# Designing a minibinder against methionyl-tRNA formyltransferase

The target is bacterial methionyl-tRNA formyltransferase.

Target sequence: MTLRITIASSADSWIHPYVDQLETSLKTAGHEVRRVTSAAELTEGDLCFLLGCGFLVSSERLALHRHNLVVHESALPEGRGWSPMTWQVLEGKSEIPITLFEAAEAVDAGPIYLQDTMRFSGHELVEDLRAIQGSSTVDLCERFVAEFPGIVERARPQEGEASVYARRGPEDSRLDPEVSLRDQFNLLRVVDNERYPAFFELEGRRYVLQITRDEEA

Starting binder sequence: GQQEDLKTTIALLEKLLPRVTHQEIRDMLEEAIAWSKQLLAAWGRFTPEERSLVIQHVIEALELIIEQVKKLGLDLQFLIDALKAIIKMLKAN

In silico complex, binder last:
């Protein structure tokens, strides 16, 4: 069955290399695939994947597709909100759930179709974290399409106690110069050297710290 | 409260829309308005946690508009100033 599939992502999202892989895979499977970077570009179709999408999509626009699918890095309803993978890395977790679910009026609250577990060694920096997240996202989307339409009947409502991760800003990349690098390593793992680099203040002066793995060691 | 602030947000955005001719920015404003209206209509069905979350997403949408105006180099300072005021109101709750 040929599906009309839309993948919506913000133009500046890190996810685009992985969405490229998903697009190729779905086209190879015989589906029509469109890429959009704004809600205004949405047209009628069967499935819409909202991946790395920072722009809003109204109910009127969502109604253009039979299903609107989102991926979130937590065991929903736990870890609703922002940067769930970042928060869980900061909490010291090495196994982080990833959930594919239906968009709903309440954010991060729609029925769940698929859930899997991402595994981390503890050495990954942000680019490695994104690579695992991106590949897991692609896998879930491919599985949803392969099992569609039957997977829709297996949707389950979110159950259990909800929790919310707060939005993080540039100030959250602050290091404490009195705390060891070991004890702050998980913060260093989640910073983005370009967008929100780690920094610290010492005697009234601000210093930016950039972390890279030594590939030759 | 938050529900009244959301009503005010919709009203202010609707007043700003006719003053914007750039199509991409207009589309973003229209989507923010439409999304905010559906949130208002659904307000009674949200838990307190869900209410806080949806307000933060409205804030993020407005911040995205500001960023896009700046990225495109558009002479829309009146819009930036108005959106910042709305964001400040929404964050105060």
């Amino acid at each position: 069955m040929t599906l009309r599939i839309t993948i919506a992502s913000s133009a500046d999202s890190w996810i685009h290399p992985y969405v490229d892989q998903l697009e190729t895979s779905l086209k190879t499977a015989g589906h029509e695939v469109r890429r959009v970077t704004s809600a205004a570009e949405l047209t009628e179709g069967d499935l819409c994947f909202l991946l790395g999408c920072g722009f809003l999509v109204s109910s009127e626009r969502l109604a253009l597709h039979r299903h609107n699918l989102v991926v979130h890095e937590s065991a929903l309803p736990e870890g609703r909100g922002w940067s769930p993978m970042t928060w869980q890395v900061l909490e010291g977790k090495s196994e982080i759930p990833i959930t594919l679910f239906e968009a709903a009026e309440a954010v991060d609250a729609g029925p769940i179709y698929l859930q899997d577990t991402m595994r981390f060694s503890g050495h990954e920096l942000v680019e490695d974290l994104r690579a695992i997240q991106g590949s897991s996202t692609v896998d879930l989307c491919e599985r949803f399409v392969a099992e569609f339409p039957g997977i829709v009947e297996r949707a389950r409502p979110q159950e259990g106690e909800a929790s919310v991760y707060a939005r993080r800003g540039p100030e959250d990349s602050r290091l404490d110069p009195e705390v060891s690098l070991r004890d702050q390593f998980n913060l260093l793992r989640v910073v983005d050297n370009e967008r929100y680099p780690a920094f610290f203040e010492l005697e009234g002066r601000r210093y930016v710290l950039q972390i890279t793995r030594d590939e030759e060691a | 409260g938050q529900q009244e602030d959301l009503k005010t947000t919709i009203a202010l955005l609707e007043k700003l829309l006719p003053r914007v001719t750039h199509q991409e920015i207009r589309d973003m404003l229209e989507e923010a308005i439409a999304w905010s209206k559906q949130l208002l209509a659904a307000w009674g069905r949200f838990t307190p946690e869900e209410r806080s979350l949806v307000i933060q997403h409205v804030i993020e949408a407005l911040e995205l508009i500001i960023e896009q105006v700046k990225k495109l180099g558009l002479d829309l300072q009146f819009l930036i100033d108005a959106l910042k005021a709305i964001i400040k109101m929404l964050k105060a709750n």

All structures and outcomes here are predicted rather than measured, and real binding may differ.

## Helix 3 and the target's loops

The first mutant changes binder Gln56 to Asp and is predicted to be very helpful. Both side chains reach from helix 3 to rest against target Trp82. Elsewhere, binder Trp35 gains contact with target Val57, and binder Val54 with target Val107. The shorter, acidic side chain may let the helices settle more closely, although its unchanged partner does not explain so large a gain. This mutant becomes the working design.

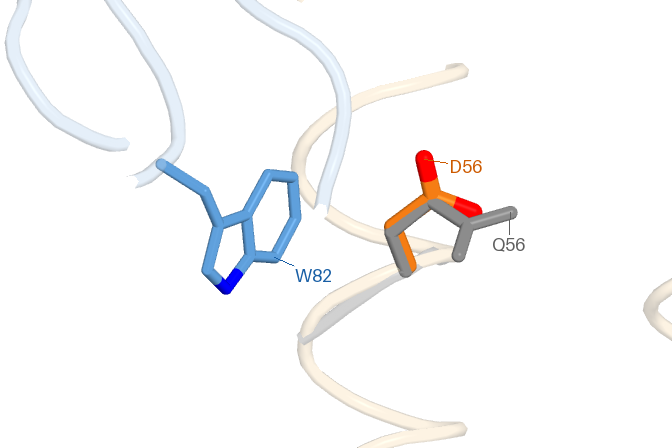
Binder Gln56 to Asp beside target Trp82, with the old side chain in gray, the new one in orange and the target in blue. Only one of the repeated predictions is pictured each time, with dashes for its possible hydrogen bonds; the description keeps to bonds found in a majority of the models.

Changing binder Glu50 to Asp together with Leu53 to Tyr is predicted to be very harmful. In the working design, Glu50 forms a salt bridge with target Arg80 and touches Ala106, while binder Leu53 lies against target Gly81, Trp82 and Val107. The mutant cannot be placed reliably on the target. A shorter acid may fall short of the arginine, or a bulky ring may crowd the loops, but these effects cannot be separated. Neither change is kept.

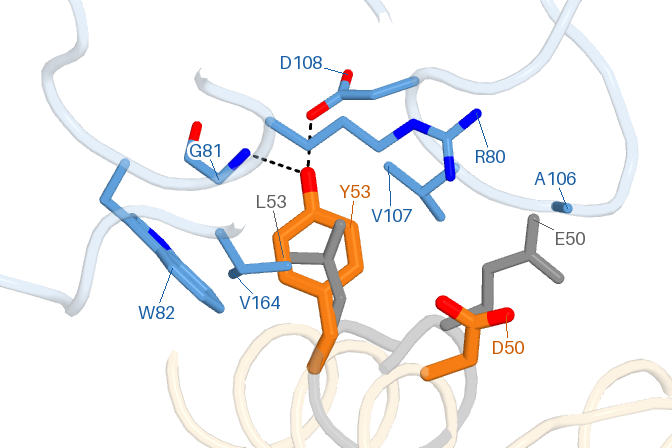
Binder Leu53 to Tyr and Glu50 to Asp, with target Arg80, Gly81, Trp82, Ala106 and Val107.

The next mutant pairs Ala32 to Ser in helix 2 with Glu49 to Tyr in helix 3, and it too is predicted to be very harmful. Binder Ala32 only grazes target Leu56, and binder Glu49 rests on target Val164. With both replaced, no dependable complex emerges. Such modest contacts do not reveal which change is responsible, and both original residues stay.

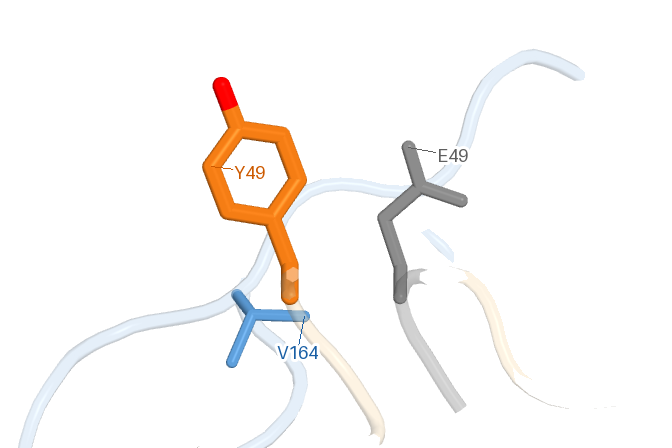
Binder Glu49 to Tyr next to target Val164.

Binder Asp56 to Tyr is predicted to be harmful. The ring meets target Trp82, as the aspartate does. Binder Glu60 gains a salt bridge with target Arg167 and binder Leu64 reaches target Phe55, but binder Val54 leaves target Val107. This exchange suggests that helix 3 shifts to accommodate the larger residue, at a net cost.

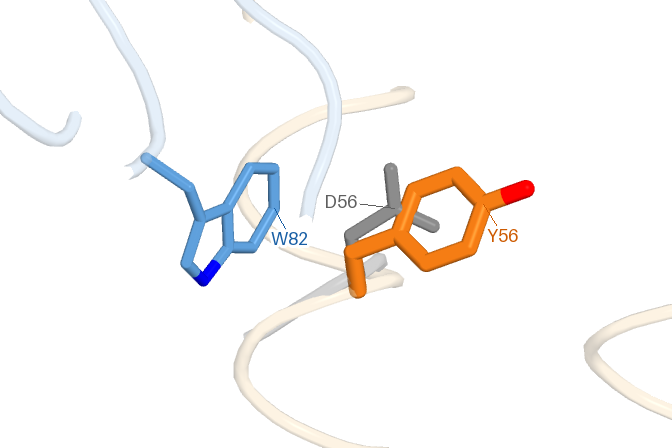
Binder Asp56 to Tyr beside target Trp82.

For binder Asp56 to Phe, the predicted effect is very harmful. The aspartate's contact with target Trp82 gives way to a complex too uncertain to interpret. An aromatic ring might seem a natural partner for tryptophan, yet glutamine, tyrosine and phenylalanine all rank below aspartate. The position appears to favor small size, negative charge or both, and Asp56 stays.

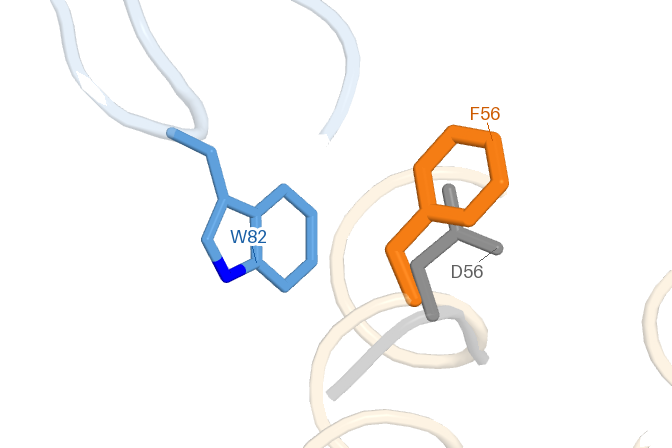
Binder Asp56 to Phe, shown with target Trp82.

Farther along helix 3, changing Leu64 to Tyr is predicted to be harmful. Leucine only brushes target Gly54, whereas tyrosine lies against target Ser10, Gly54 and Phe55. However, binder Glu67 now sits near target Asp12, and repulsion between the acids may offset the added packing. The working design keeps its leucine.

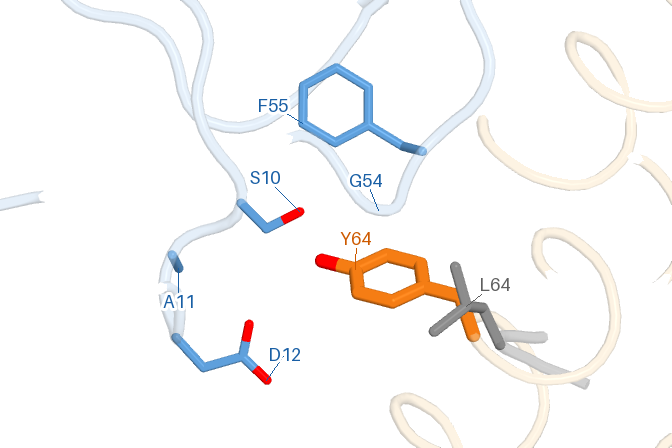
Binder Leu64 to Tyr among target Ser10, Asp12, Gly54 and Phe55.

## Helix 2 and the surface around target Ser58 and Glu105

Binder Gln38 to Glu is predicted to be harmful. Either residue lies against target Ser58 and Ser59 and hydrogen bonds to the backbone and side chain of Ser59. The losses occur elsewhere, as binder Trp35 parts from target Val57 and binder Val54 from target Val107. A charged group is costlier to remove from water than an amide, which may explain why neutral Gln38 is preferred in the same arrangement.

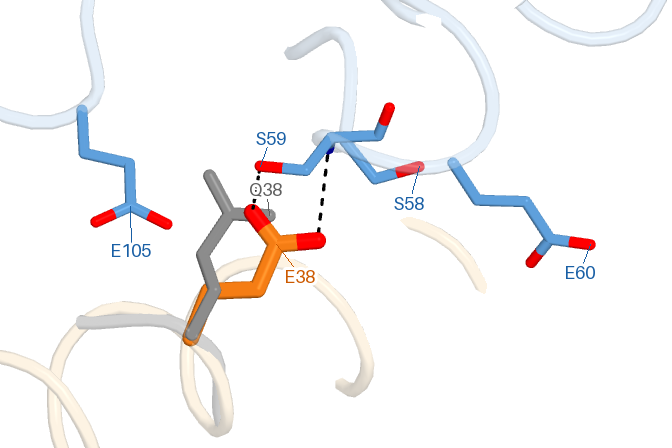
Binder Gln38 to Glu with target Ser58, Ser59, Glu60 and Glu105.

A mutant combining binder Asp27 to Trp and Glu31 to Phe is predicted to be very harmful. Asp27 ordinarily touches target Ala40. Binder Glu31 fits against target Ala39, Leu56, Val57 and Ser58, hydrogen bonds to the backbone and side chain of Ser58, and forms a salt bridge with target Arg61. Phenylalanine cannot supply those polar bonds, a plausible reason why the mutant has no reliable placement, though the bulky tryptophan may contribute. The pair is discarded.

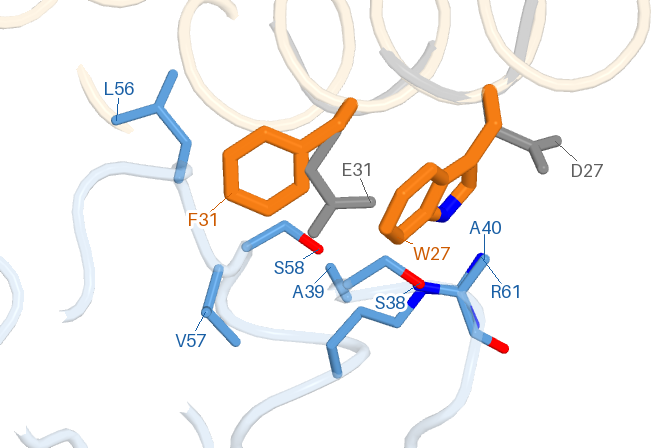
Binder Glu31 to Phe and Asp27 to Trp, overlaid on the working design's pose near target Ala39, Ala40, Leu56, Ser58 and Arg61.

Changing binder Leu39 to Asn is predicted to be helpful. Both residues make only glancing contact with target Glu105, but the surrounding interface rearranges. Binder Ala42 meets that glutamate, and binder Leu53 trades target Trp82 for Val164. Binder Trp35 and Val54 lose their respective contacts with target Val57 and Val107. A polar amide may suit the neighborhood of an acid better than leucine does, although the contacts offer no clear explanation. Asn39 joins Asp56 in the working design.

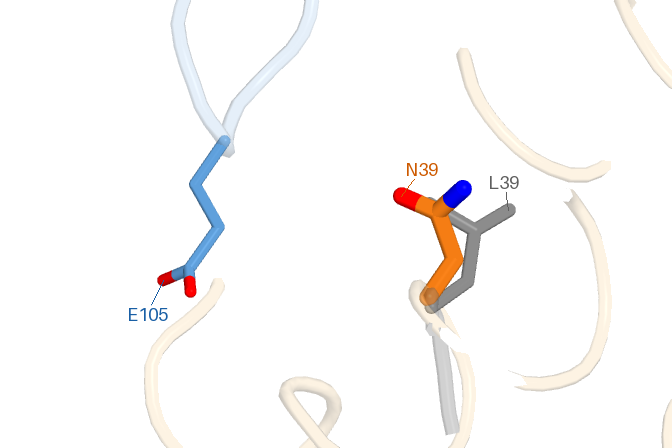
Binder Leu39 to Asn near target Glu105.

Binder Glu31 to Val, made alone, is predicted to be harmful. Valine still touches target Leu56, but gives up the packing against target Ala39, Val57 and Ser58, the hydrogen bonds to Ser58 and the salt bridge with Arg61. The site evidently benefits from the reach and carboxylate of glutamate, both of which a short, branched hydrocarbon lacks. Glu31 is retained.

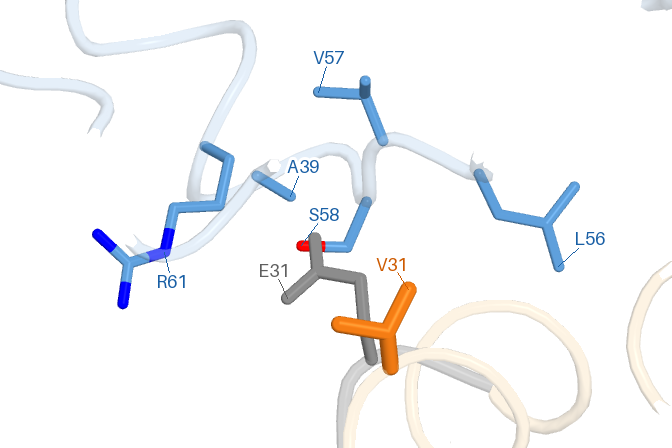
Binder Glu31 to Val facing target Ala39, Leu56, Val57, Ser58 and Arg61.

## The central patch at target Val107 and its flanks

In helix 3, Leu53 to Gln is predicted to be very harmful. Glutamine keeps the leucine's contacts with target Val107 and Val164 and adds a hydrogen bond to target Asp108. Meanwhile, binder Leu64 reaches target Phe55 and binder Glu31 loses target Leu56. The likely difficulty is that a polar amide now lies against nonpolar valines, a cost the hydrogen bond does not repay. Leu53 stays.

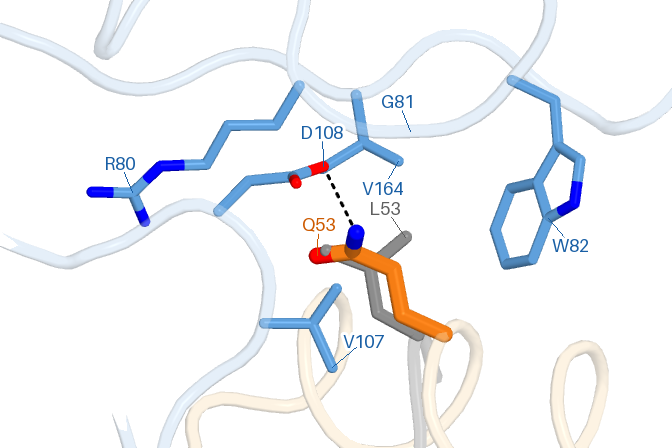
Binder Leu53 to Gln among target Trp82, Val107, Asp108 and Val164.

When binder Glu50 to Ile accompanies Leu53 to His, the result is again predicted to be very harmful. Isoleucine only skims target Arg80, without the salt bridge or the contact with target Ala106. Histidine leaves target Val164, lies against Gly81, Trp82 and Val107, and hydrogen bonds to Asp108. Binder Ala42 and Phe46 both lose target Glu105, although binder Lys71 gains a salt bridge with target Asp12. The outcome fits a need for leucine's nonpolar shape at position 53, but neither change is isolated, and neither is kept.

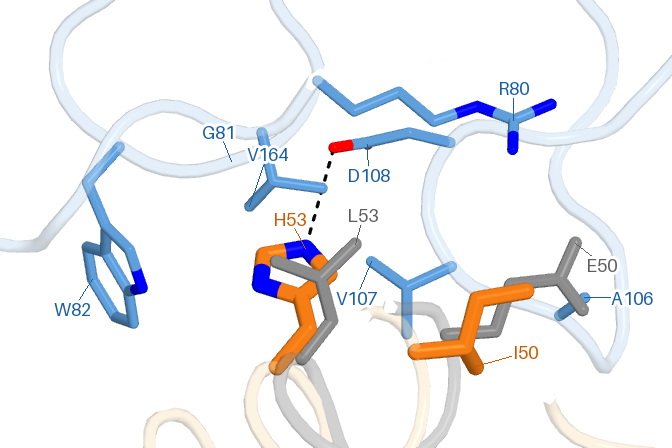
Binder Leu53 to His and Glu50 to Ile, with target Arg80, Trp82, Val107, Asp108 and Val164.

Binder Leu64 to Tyr returns, now in the presence of Asn39, and is once more predicted to be harmful. Here leucine sits against target Gly54, while tyrosine merely grazes Gly54 and Phe55. Binder Glu31 also loses contact with target Leu56. Since tyrosine ranks lower whether it packs closely or loosely, the ring itself seems poorly suited to this edge. The change is dropped.

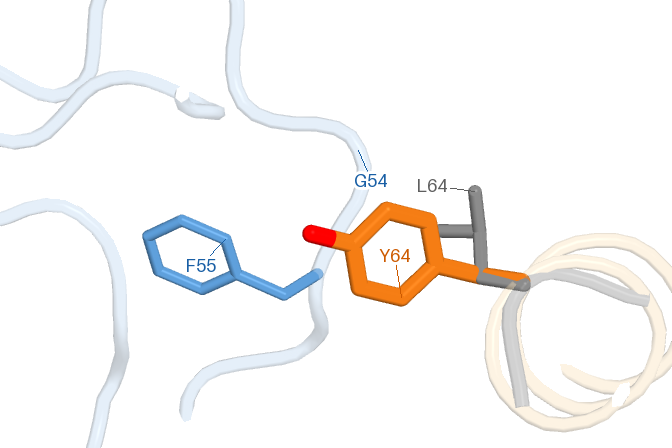
Binder Leu64 to Tyr beside target Gly54 and Phe55.

Together, binder Glu31 to Arg and Glu50 to Asp are predicted to be very harmful. The original glutamates form salt bridges with target Arg61 and Arg80, respectively, and the mutant yields no trustworthy bound structure. Arginine at position 31 would face a like charge, while aspartate at position 50 would have less reach. Either could contribute, and the working design is unchanged.

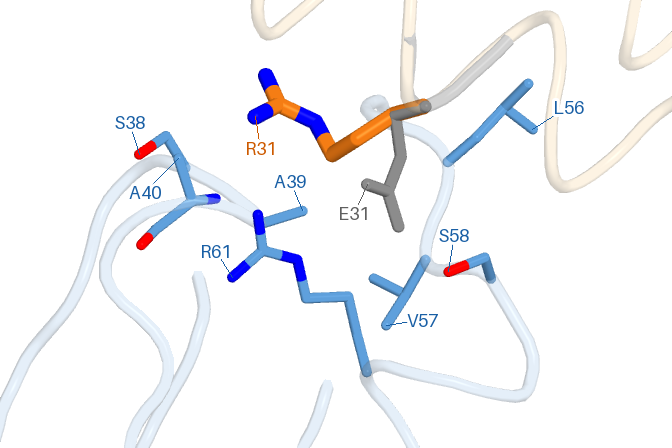
Binder Glu31 to Arg, overlaid on the working design's pose beside target Ala39, Leu56, Ser58 and Arg61.

## Helix 3 between target Asp12 and Arg80

The mutant carrying binder Glu50 to Gln and Leu64 to Arg is predicted to be helpful. Glutamine surrenders the salt bridge with target Arg80 and only lightly touches Arg80, Ala106 and Ala109. Arginine preserves the contact with target Gly54, adds a hydrogen bond to its backbone and forms a salt bridge with target Asp12. Binder Glu60 also pairs with the charge of target Arg167. A long, positive side chain appears well matched to an acid beside an accessible backbone, but the gain belongs to the two changes jointly. Both enter the working design.

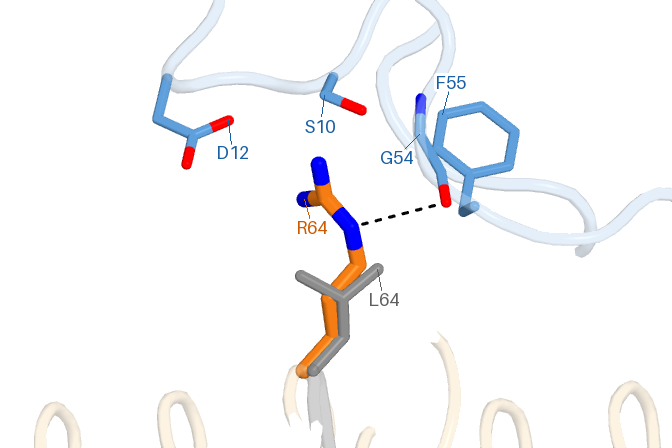
Binder Leu64 to Arg with target Ser10, Asp12, Gly54 and Phe55.

Changing binder Phe46 to Ser along with Arg64 to Tyr is predicted to be very harmful. Phe46, in the loop between helices 2 and 3, covers target Glu105 and Ala106, whereas serine finds no lasting partner. Tyrosine meets target Ser10, Gly54 and Phe55 but lacks the arginine's salt bridge and hydrogen bond. Binder Leu53 and Asp56 pick up target Arg80 and Arg167, respectively, while binder Glu31 and Gln38 lose packing against target Leu56 and Ser58, and binder Glu60 loses its salt bridge. Weakening two separate sites probably unsettles the whole interface, and the mutant is set aside.

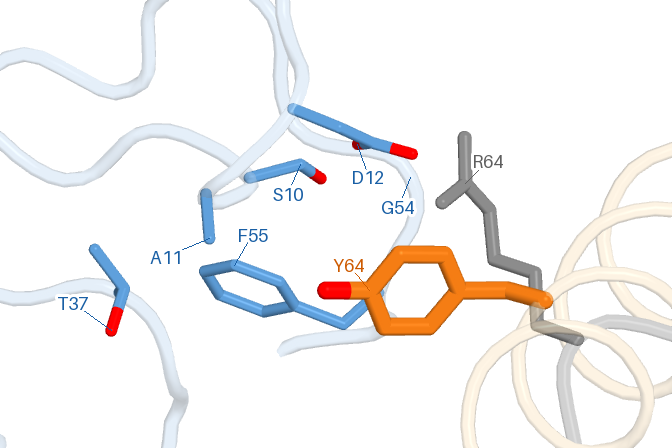
Binder Arg64 to Tyr among target Ser10, Asp12, Gly54 and Phe55.

Binder Gln50 to Leu is predicted to be harmful. Leucine presses more firmly against target Arg80 and Ala106 than glutamine does. However, binder Phe46 loses target Glu105, binder Leu53 moves from target Val164 to Trp82, and the salt bridge from binder Glu60 to target Arg167 breaks. Closer local packing seems to come at the expense of the wider fit, so Gln50 remains.

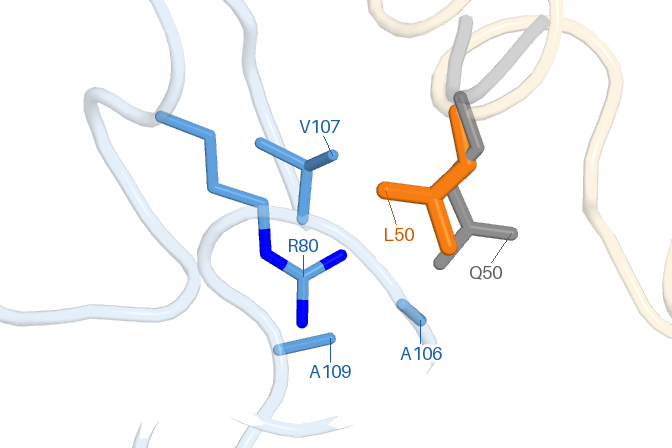
Binder Gln50 to Leu near target Arg80, Ala106, Val107 and Ala109.

Changing binder His57 to Lys is predicted to be harmless, leaving the design about level. Histidine touches target Trp82 and Val107, while lysine keeps only Trp82. Binder Leu53 gains contact with that tryptophan, and binder Glu60 hydrogen bonds to it instead of packing against it, also losing the salt bridge with target Arg167. The gains and losses may roughly cancel, and His57 is kept.

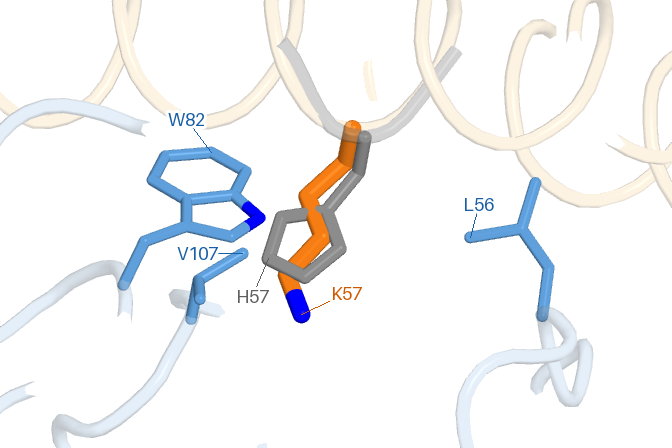
Binder His57 to Lys with target Leu56, Trp82 and Val107.

## The whole interface

The best design of the series carries Leu39 to Asn, Glu50 to Gln, Gln56 to Asp and Leu64 to Arg. It is predicted to be far better than the starting binder, and its interface is modelled with confidence.

Final binder sequence: GQQEDLKTTIALLEKLLPRVTHQEIRDMLEEAIAWSKQNLAAWGRFTPEQRSLVIDHVIEALERIIEQVKKLGLDLQFLIDALKAIIKMLKAN

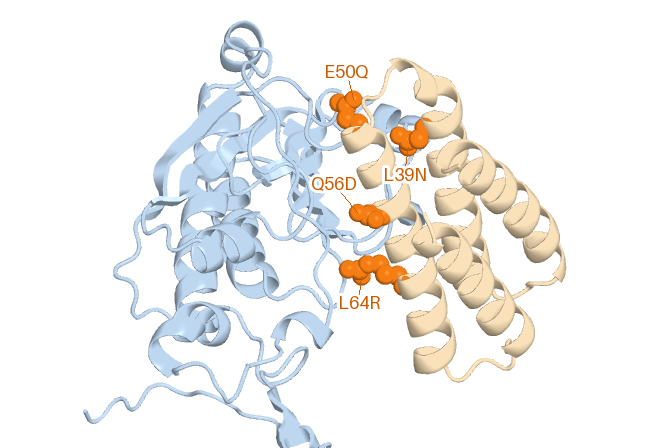
The final complex, with the target in pale blue, the binder in pale orange and the side chains that differ from the start as orange spheres.

The predictions favor a nonpolar center bordered by well-matched polar groups. At the center, binder Leu53 lies against target Val107 and Val164, and every replacement tried there ranks far lower, even with an added hydrogen bond. Binder Trp35 and Ala61 cover target Leu56, and binder Phe46 rests on target Glu105 and Ala106, though none of these is tested alone. Beside target Trp82, binder position 56 favors a small acid over glutamine or an aromatic ring, while position 57 accepts histidine or lysine.

On helix 2, the favored residues are glutamate at position 31 for target Ser58 and Arg61, neutral glutamine at 38 for target Ser59, and asparagine over leucine at 39. On helix 3, arginine at 64, facing target Asp12 and Gly54, is favored in combination with glutamine at 50. Salt bridges from binder Arg45 to target Glu105, and from binder Glu60 and Glu63 to target Arg167, complete the modelled border. The predictions argue against removing the acid at binder position 31, adding one at 38, or placing leucine at 50, a polar residue at 53, an aromatic ring at 56 or tyrosine at 64.